# Side-chain preferences of a minibinder against an endonuclease domain-containing protein

The target, an endonuclease domain-containing protein or possibly one domain of it, has the sequence: MASNEFGAATARESTHNRARRLRRGMTHPERLLWSVLRNRGLGGLKFRRQCPIGSYVVDFYCHERRLVVEVDGESHEGQEKKDARRQEFLQEFGYQVFRVTNDEVLSNLEGVALGIAKAAGVMV

The starting design is an 84-residue minibinder: QDFDFAKIIKITKNLARKLAGANNPEDFDKAYKDFREFLKDIVKELSKTGDPKEAKELVYKLQKVFLKFILSYIKQKAKEKKKQ

Structure prediction before any mutation:
């Protein structure tokens, strides 16, 4: 029987864990990017923050476009294998992943917004 | 040495006009590059004034204005694509 990939893996404990994750604060770059994405502020797309997908919690997710947006911190060093496995999982299950660094968000937020909009297919 | 806000506003309006007139991704990318160069020039000029707080605040204000233009352009293009 086809499993519910988005909910079944998290149904029993994800509600409690999801509430705890939502209570954790975002980093400053994540808050800045969320200020662009929230309330359909980017191309009218609905984004959710801290969205569980499988065993991962992604920074931002747009269901309409199956687009995951990730803000990489300084931990990129030494995390390459985990990051690659995470990205492979997301892509294998049909999610598009758009990754930006903290510095890109802090110094080039308008360019990040443009890149996300292009990745989401709302503009060319 | 005071920074010329009227000149900055005029240049910002011209760059915004280039963005609004962009009909393809290449023209939009070029207009965006022009905006980034303008910011670099402003940072360079503000470094001469010696007040990094005022420089940082002005750059944030300009980026915020330009971000609103970018978001408005994205919204317009998203609407046009949905009609197709």
């Amino acid at each position: 029987m086809a499993s519910n990939e988005f909910g079944a893996a998290t149904a029993r404990e994800s509600t409690h864990n999801r509430a705890r994750r939502l209570r954790r604060g975002m980093t400053h770059p994540e808050r800045l990017l969320w200020s662009v994405l929230r309330n359909r502020g980017l191309g009218g797309l609905k984004f959710r923050r801290q969205c569980p997908i499988g065993s991962y919690v992604v920074d931002f997710y747009c269901h309409e476009r199956r687009l995951v947006v990730e803000v990489d911190g300084e931990s990129h060093e030494g995390q390459e294998k985990k990051d690659a496995r995470r990205q492979e999982f997301l892509q294998e299950f049909g999610y598009q992943v758009f990754r930006v660094t903290n510095d890109e968000v802090l110094s080039n937020l308008e360019g990040v917004a443009l890149g996300i909009a292009k990745a989401a297919g709302v503009m060319v | 040495q005071d920074f010329d806000f009227a000149k900055i506003i005029k240049i910002t309006k011209n760059l915004a006009r280039k963005l609004a007139g962009a009909n393809n991704p290449e023209d939009f990318d070029k207009a965006y590059k022009d905006f980034r160069e303008f910011l670099k020039d402003i940072v360079k000029e503000l470094s001469k004034t010696g007040d990094p707080k005022e420089a940082k605040e002005l750059v944030y204000k300009l980026q915020k204005v330009f971000l609103k233009f970018i978001l408005s352009y994205i919204k317009q293009k998203a609407k046009e694509k949905k009609k197709q």

The site combines helical target residues (Val36, Ser107, Leu109 to Gly111, Ala113, Leu114, Ala117 and Lys118) with loop residues (Gly41 to Gly43, Asn108 and the C-terminal stretch from Gly121 to Val124). The binder meets it with helices 2 and 3. All structures described here, and every gain, loss or tie, are computational estimates and not measurements.

Each step makes one or more replacements in the current lead, the best design up to that point, and is compared with it. The replaced residues are always the binder's.

## The binding face of helices 2 and 3

The first step is Arg36Met + Lys77Asn, which the model says greatly weakens the interface. In the starting design, Arg36 forms a salt bridge with target Glu110, hydrogen-bonds to the backbone of Ser107 and rests against Asn108. Lys77, on helix 3, lies against target Met123. The variant cannot be placed reliably on the target, and the loss cannot be divided between the replacements.

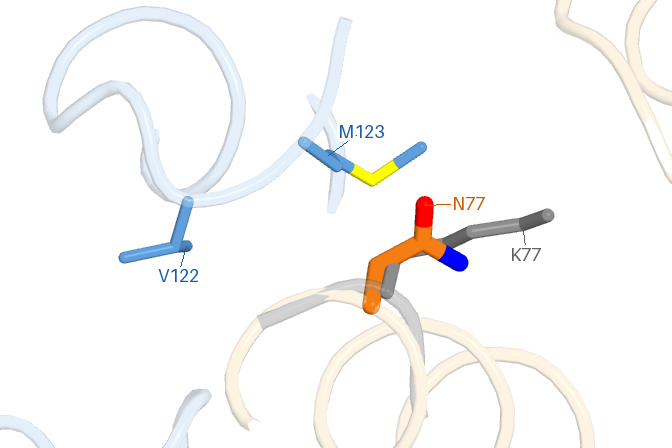
Lys77Asn beside target Val122 and Met123, with the old side chain in gray, the new one in orange and the target's residues in blue. In every panel, a dashed line is a polar contact in that particular model; the discussion ignores those that don't recur across predictions.

With Lys56Met, affinity is estimated to be close to that of the current lead. Neither side chain makes lasting contact with the target from this helix 3 position, which probably explains why the charge can be removed. The starting design is kept.

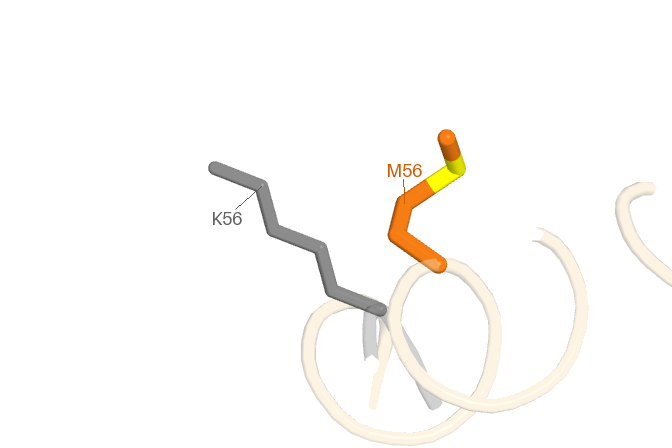
Lys56Met, with no target residue near enough to be drawn.

For Pro25Ile, the prediction is weakened binding. Pro25, in helix 2, sits against target Val124, whereas isoleucine gives up that contact and only grazes Lys118. A larger nonpolar side chain thus need not make more contact, and the compact ring may simply fit this edge better.

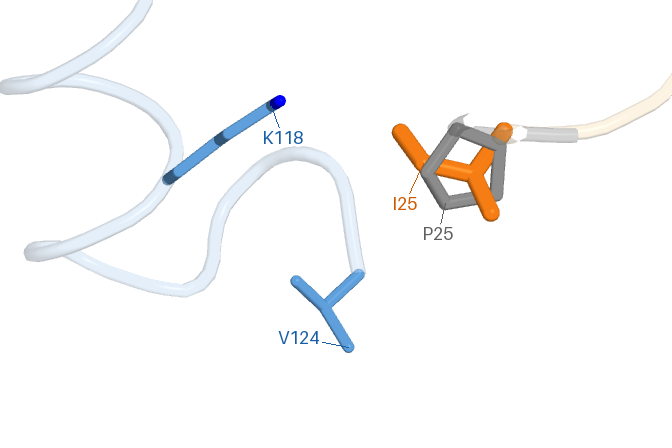
Pro25Ile with target Lys118 and Val124.

Ile70Asn is likely a major setback. Ile70, in helix 3, lies against target Glu110, and with asparagine no dependable binding arrangement emerges. Although glutamate ends in a charge, its stem is hydrocarbon, and a polar amide is plausibly a poor substitute for isoleucine against it.

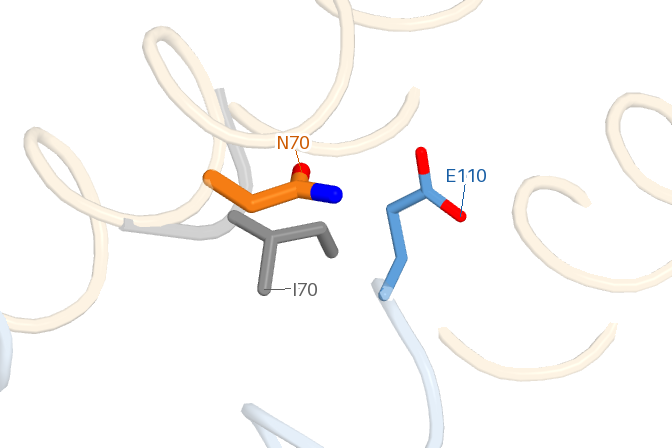
Ile70Asn with target Glu110.

## Around target Glu110 and Leu42

Phe35Tyr is thought to leave the binder better able to bind the target. Phe35, in helix 2, only skims target Glu110, but tyrosine both rests on it and hydrogen-bonds to it. The added hydroxyl appears to give the acid a partner while preserving the ring, outweighing the loss of binder Tyr32's packing against target Gly111. This variant becomes the current lead.

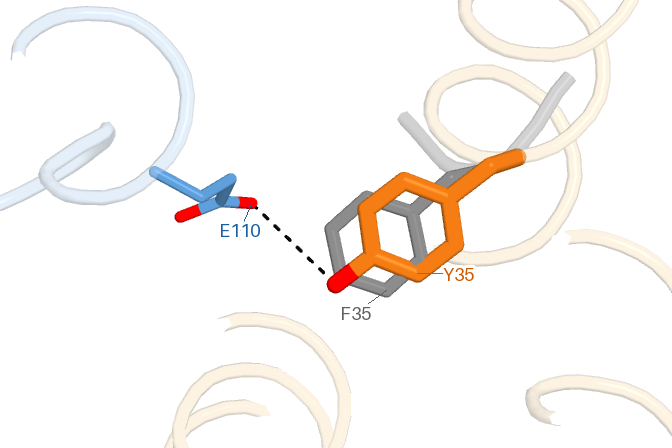
Phe35Tyr with target Glu110.

Judged against the new lead, the predicted hold of Arg36Gln + Leu71Gln is much looser. Gln36 loses arginine's salt bridge to target Glu110 and hydrogen bond to Asn108, which it now merely brushes. On helix 3, Leu71 lightly touches target Val36, Gly41, Leu42 and Ala113, while Gln71 hydrogen-bonds to the backbones of Val36 and Gly41. These new bonds do not rescue the pair, perhaps because a polar group gains little in a mostly nonpolar patch.

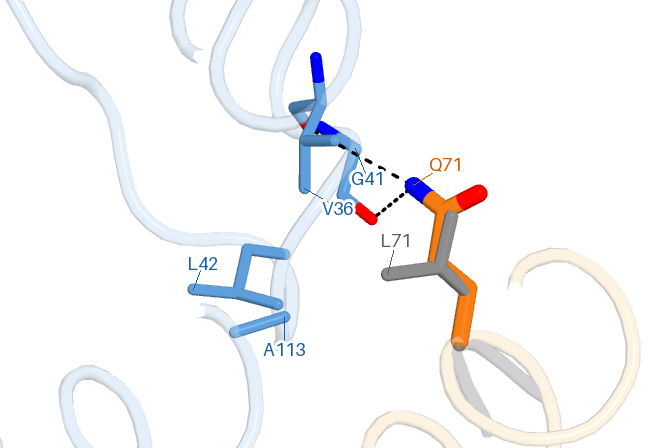
Leu71Gln with target Val36, Gly41, Leu42 and Ala113.

The next step is Arg36Met alone, and the model finds a far weaker interface. Methionine is long and flexible but cannot reproduce the salt bridge to target Glu110 or the hydrogen bond to Asn108. Binder Tyr32 also loses its contacts with target Glu110 and Gly111. This isolates position 36 and suggests that arginine's charged, hydrogen-bonding tip is what matters.

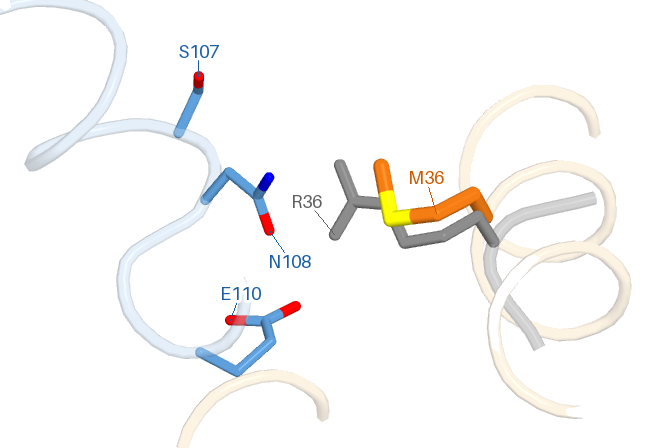
Arg36Met with target Ser107, Asn108 and Glu110.

The affinity of Tyr32Phe + Leu71Met is estimated to be higher than that of the current lead. Phe32 gives up tyrosine's hydrogen bonds to target Asn108 and the Gly111 backbone, but its ring covers Glu110, Gly111 and Leu114. Met71 settles against target Val36 and Leu42, which leucine scarcely reached, and binder Arg36 regains its bond to the target Ser107 backbone. Closer nonpolar packing is a plausible explanation, though neither replacement can be credited separately. Both are carried forward.

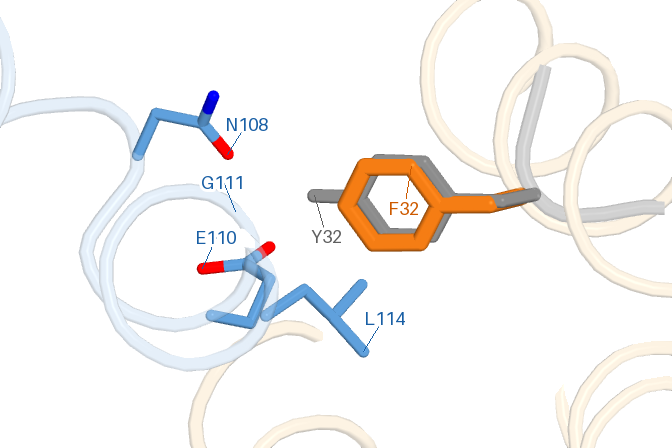
Tyr32Phe with target Asn108, Glu110, Gly111 and Leu114, the old binder overlaid on the new pose.

## Helix 3 and the target's C-terminal loop

For Leu67Ile + Tyr73Leu, the prediction is sharply weakened binding. Ile67 keeps leucine's contacts with target Val36, Leu109 and Glu110 and adds Ala113, while Leu73 loses tyrosine's contact with Met123. The binder also shifts. Its Tyr60 now meets target Leu32, and its Gln63 meets Leu109 and Glu110, but on helix 2, Pro25, Phe28 and Asp29 part from target Val124, Leu114 and Lys118, respectively. Losing those contacts, including the Asp29 salt bridge, may cost more than the shift returns.

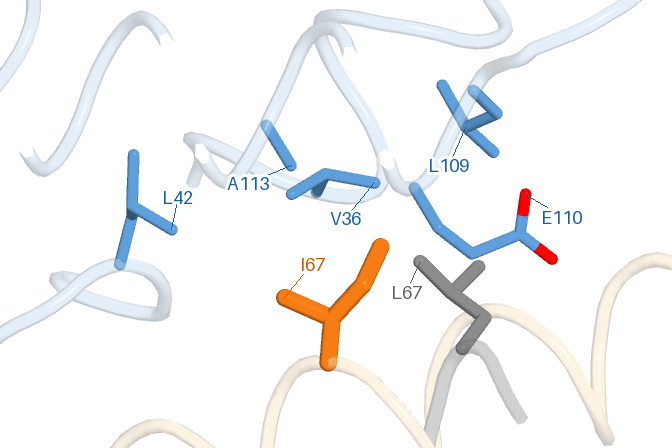
Leu67Ile with target Val36, Leu42, Leu109, Glu110 and Ala113.

Ala78Phe is likely a large step backward. Ala78 nestles against target Gly43 and Val122, with a backbone-to-backbone hydrogen bond to the latter. Phenylalanine touches both and reaches target Leu45, but the hydrogen bond disappears. A bulky, rigid ring may be hard to accommodate between these loops.

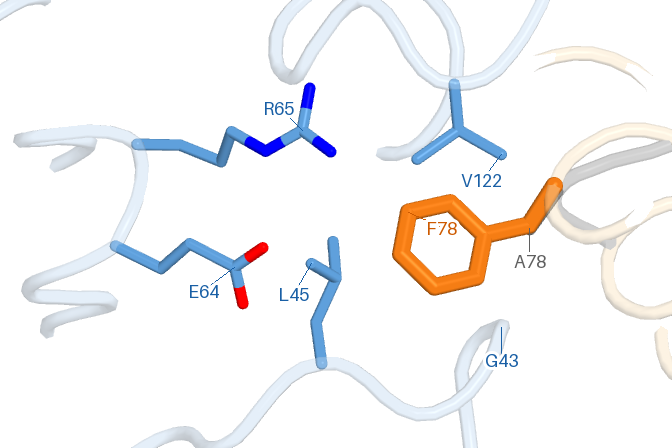
Ala78Phe with target Gly43, Leu45, Glu64, Arg65 and Val122.

Ala78Thr is thought to leave the binder less able to bind. Threonine retains contact with target Gly43 and Val122 and hydrogen-bonds to the Val122 backbone. Elsewhere, binder Ile74 gains target Met123, while Pro25 loses target Val124. The local contacts do not explain the decline, though branching next to the backbone generally suits a helix less well than alanine does.

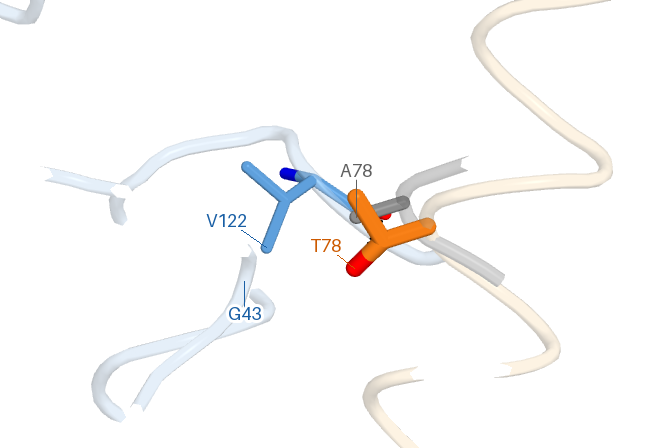
Ala78Thr with target Gly43 and Val122.

## The nonpolar contacts of both helices

Relative to the current lead, Ile70Phe + Lys77Phe has a much looser predicted hold. In the lead, Ile70 contacts target Glu110 and Leu114, and Lys77 lies along Met123. With both rings present, the model finds no convincing placement. Crowding is possible, but either replacement could be responsible.

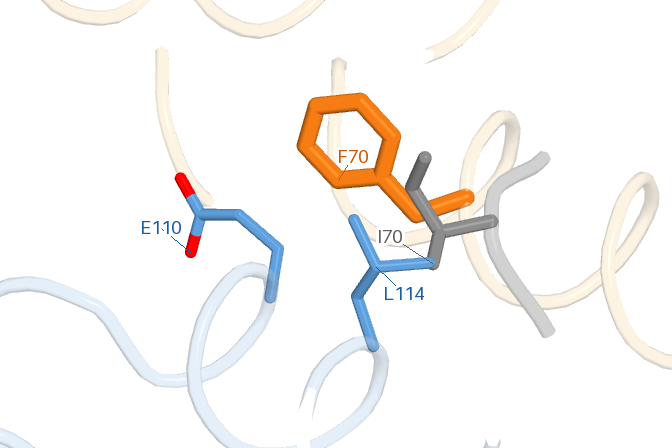
Ile70Phe with target Glu110 and Leu114.

The model says that Pro25Glu + Met71Phe weakens the interface severely. Glu25 keeps proline's contact with target Val124 and adds a salt bridge to Lys118, and Phe71 touches target Val36 and Leu42 as methionine did. Binder Ile74 gains target Met123, while Leu67 loses target Val36. The ring may disturb neighboring packing, but these changes hardly account for so large a drop.

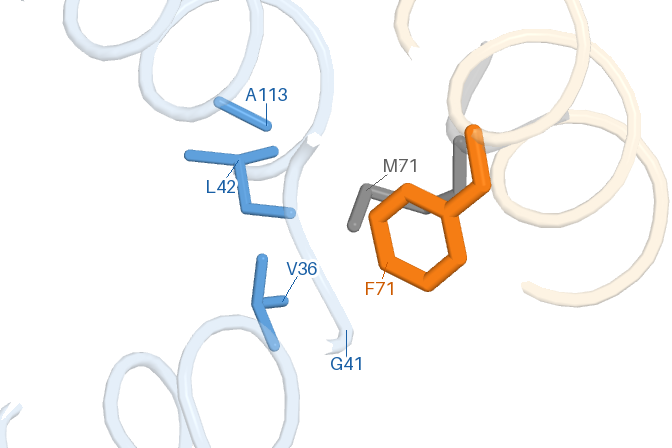
Met71Phe with target Val36, Gly41, Leu42 and Ala113.

For Phe28Leu + Met71Ser, estimated affinity is far below that of the current lead. Both replacements shrink side chains that cover nonpolar surface, Phe28 on target Leu114 and Met71 on target Val36 and Leu42. The variant has no trustworthy bound structure, so lost packing remains an inference.

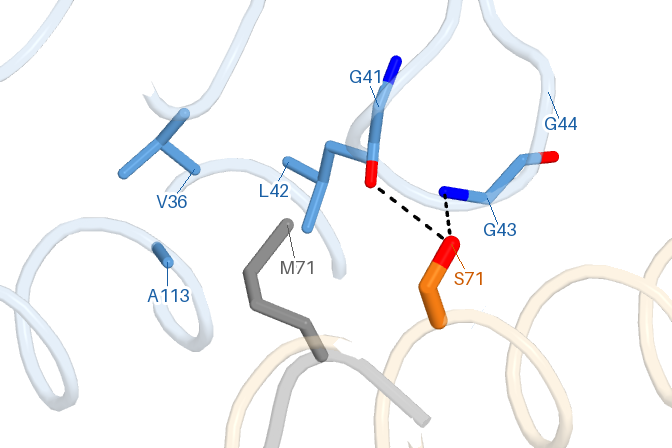
Met71Ser with target Val36, Gly41, Leu42, Gly43, Gly44 and Ala113.

With Pro25Trp + Phe32Met, the prediction is greatly weakened binding. A large ring replaces the proline beside target Val124, and a flexible chain replaces the flat ring over target Glu110, Gly111 and Leu114. Either could spoil the fit of helix 2, but the modelled complex is too uncertain to show how.

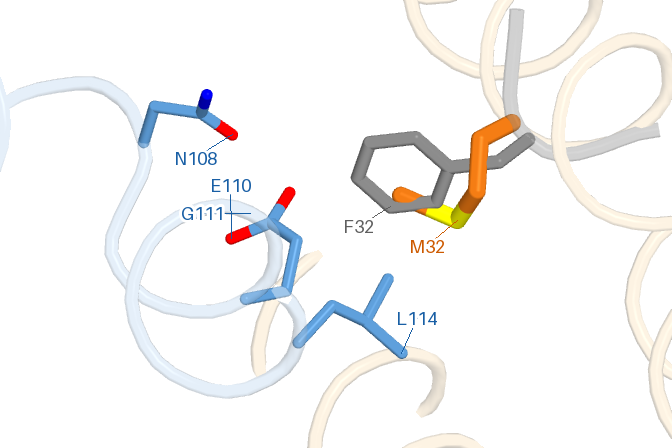
Phe32Met with target Asn108, Glu110, Gly111 and Leu114.

## The loop-facing margins

Ala78Met likely makes little difference, and the current lead is retained. Methionine keeps the contacts with target Gly43 and Val122, and binder Phe28 gains target Met123. The backbone hydrogen bond to Val122 is lost, so its loss alone probably does not explain the phenylalanine result. Shape seems more important than size here, since an unbranched, flexible chain is tolerated where a ring or a branch is not.

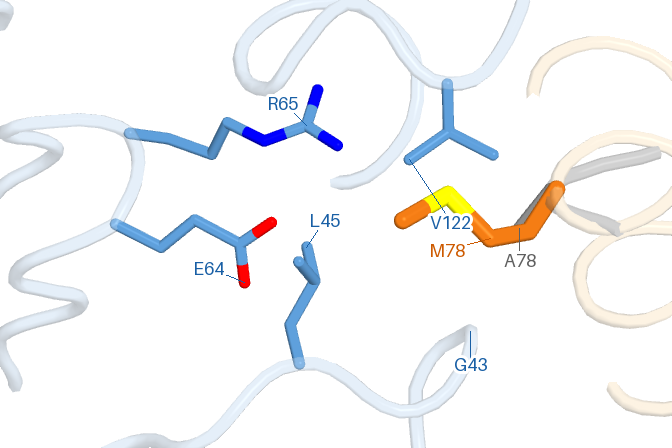
Ala78Met with target Gly43, Leu45, Glu64, Arg65 and Val122.

Arg36Gln + Tyr60Asn is thought to reduce the binder's ability to bind. Neither residue at position 60, in helix 3, engages the target consistently. Gln36 only brushes target Asn108, losing the hydrogen bonds to Ser107 and Asn108 and the salt bridge to Glu110. The result agrees with the earlier replacements of Arg36, although a contribution from Asn60 cannot be excluded.

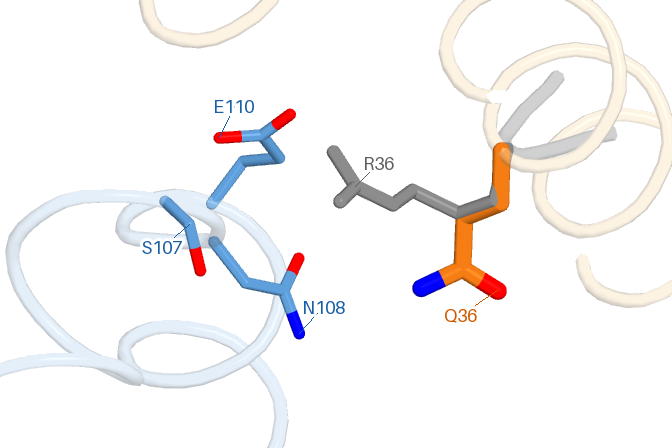
Arg36Gln with target Ser107, Asn108 and Glu110.

Judged against the current lead, the predicted hold of Lys56Met + Tyr73Arg is firmer, and both replacements are adopted. Position 56 still makes no lasting target contact, and Arg73 only skims target Met123, on which tyrosine rested. Binder Ile74 gains target Met123 and loses Leu114, while Ala78 loses its backbone bond to target Val122. Lys56Met was neutral in the starting design, which points tentatively to Tyr73Arg, but the contacts offer no clear reason for the gain.

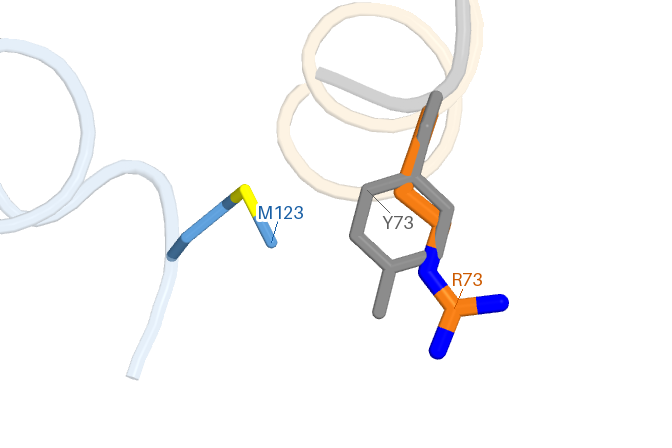
Tyr73Arg with target Met123.

## The interface as a whole

The best design carries Tyr32Phe + Phe35Tyr + Lys56Met + Leu71Met + Tyr73Arg. It is predicted to bind far better than the starting design, and its interface is modelled with confidence.

Its sequence is: QDFDFAKIIKITKNLARKLAGANNPEDFDKAFKDYREFLKDIVKELSKTGDPKEAMELVYKLQKVFLKFIMSRIKQKAKEKKKQ

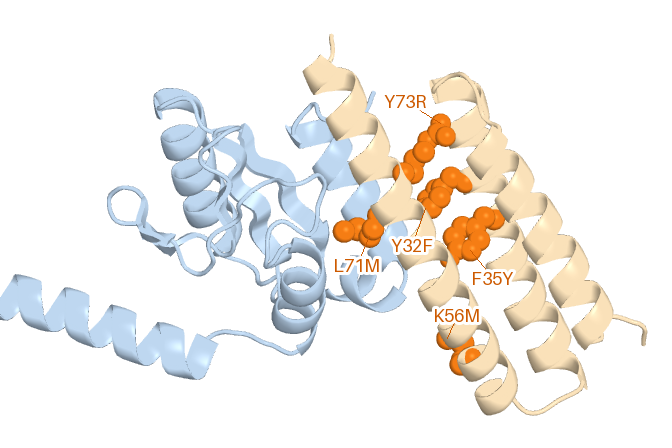
The final complex, with the target in pale blue, the binder in pale orange and the side chains that differ from the start as orange spheres.

The predictions favor a binder that surrounds target Glu110 with complementary partners. The clearest evidence supports arginine at position 36, for its salt bridge and its hydrogen bonds to target Ser107 and Asn108, and tyrosine at 35, for its hydroxyl. Binder Gln63 also hydrogen-bonds to this region.

Beside this polar cluster, the models favor nonpolar side chains: Phe28 and Phe32 over target Leu114, Leu67 and Met71 against target Val36, Ile74 across target Leu42, Ala113 and Ala117, and isoleucine at 70. Most of these choices rest on paired replacements or on contacts alone. At the margins, the favored arrangement keeps compact Pro25 by target Val124, acidic Asp29 opposite Lys118, Lys77 and Lys81 along the target's C-terminal loop, and alanine or methionine at 78.

The predictions argue against neutralizing position 36, or placing asparagine at 70, isoleucine at 25, or a ring or branched side chain at 78. Less directly, they discourage polar or aromatic residues at 71. An added hydrogen bond or salt bridge appears worthwhile only when the surrounding fit is preserved.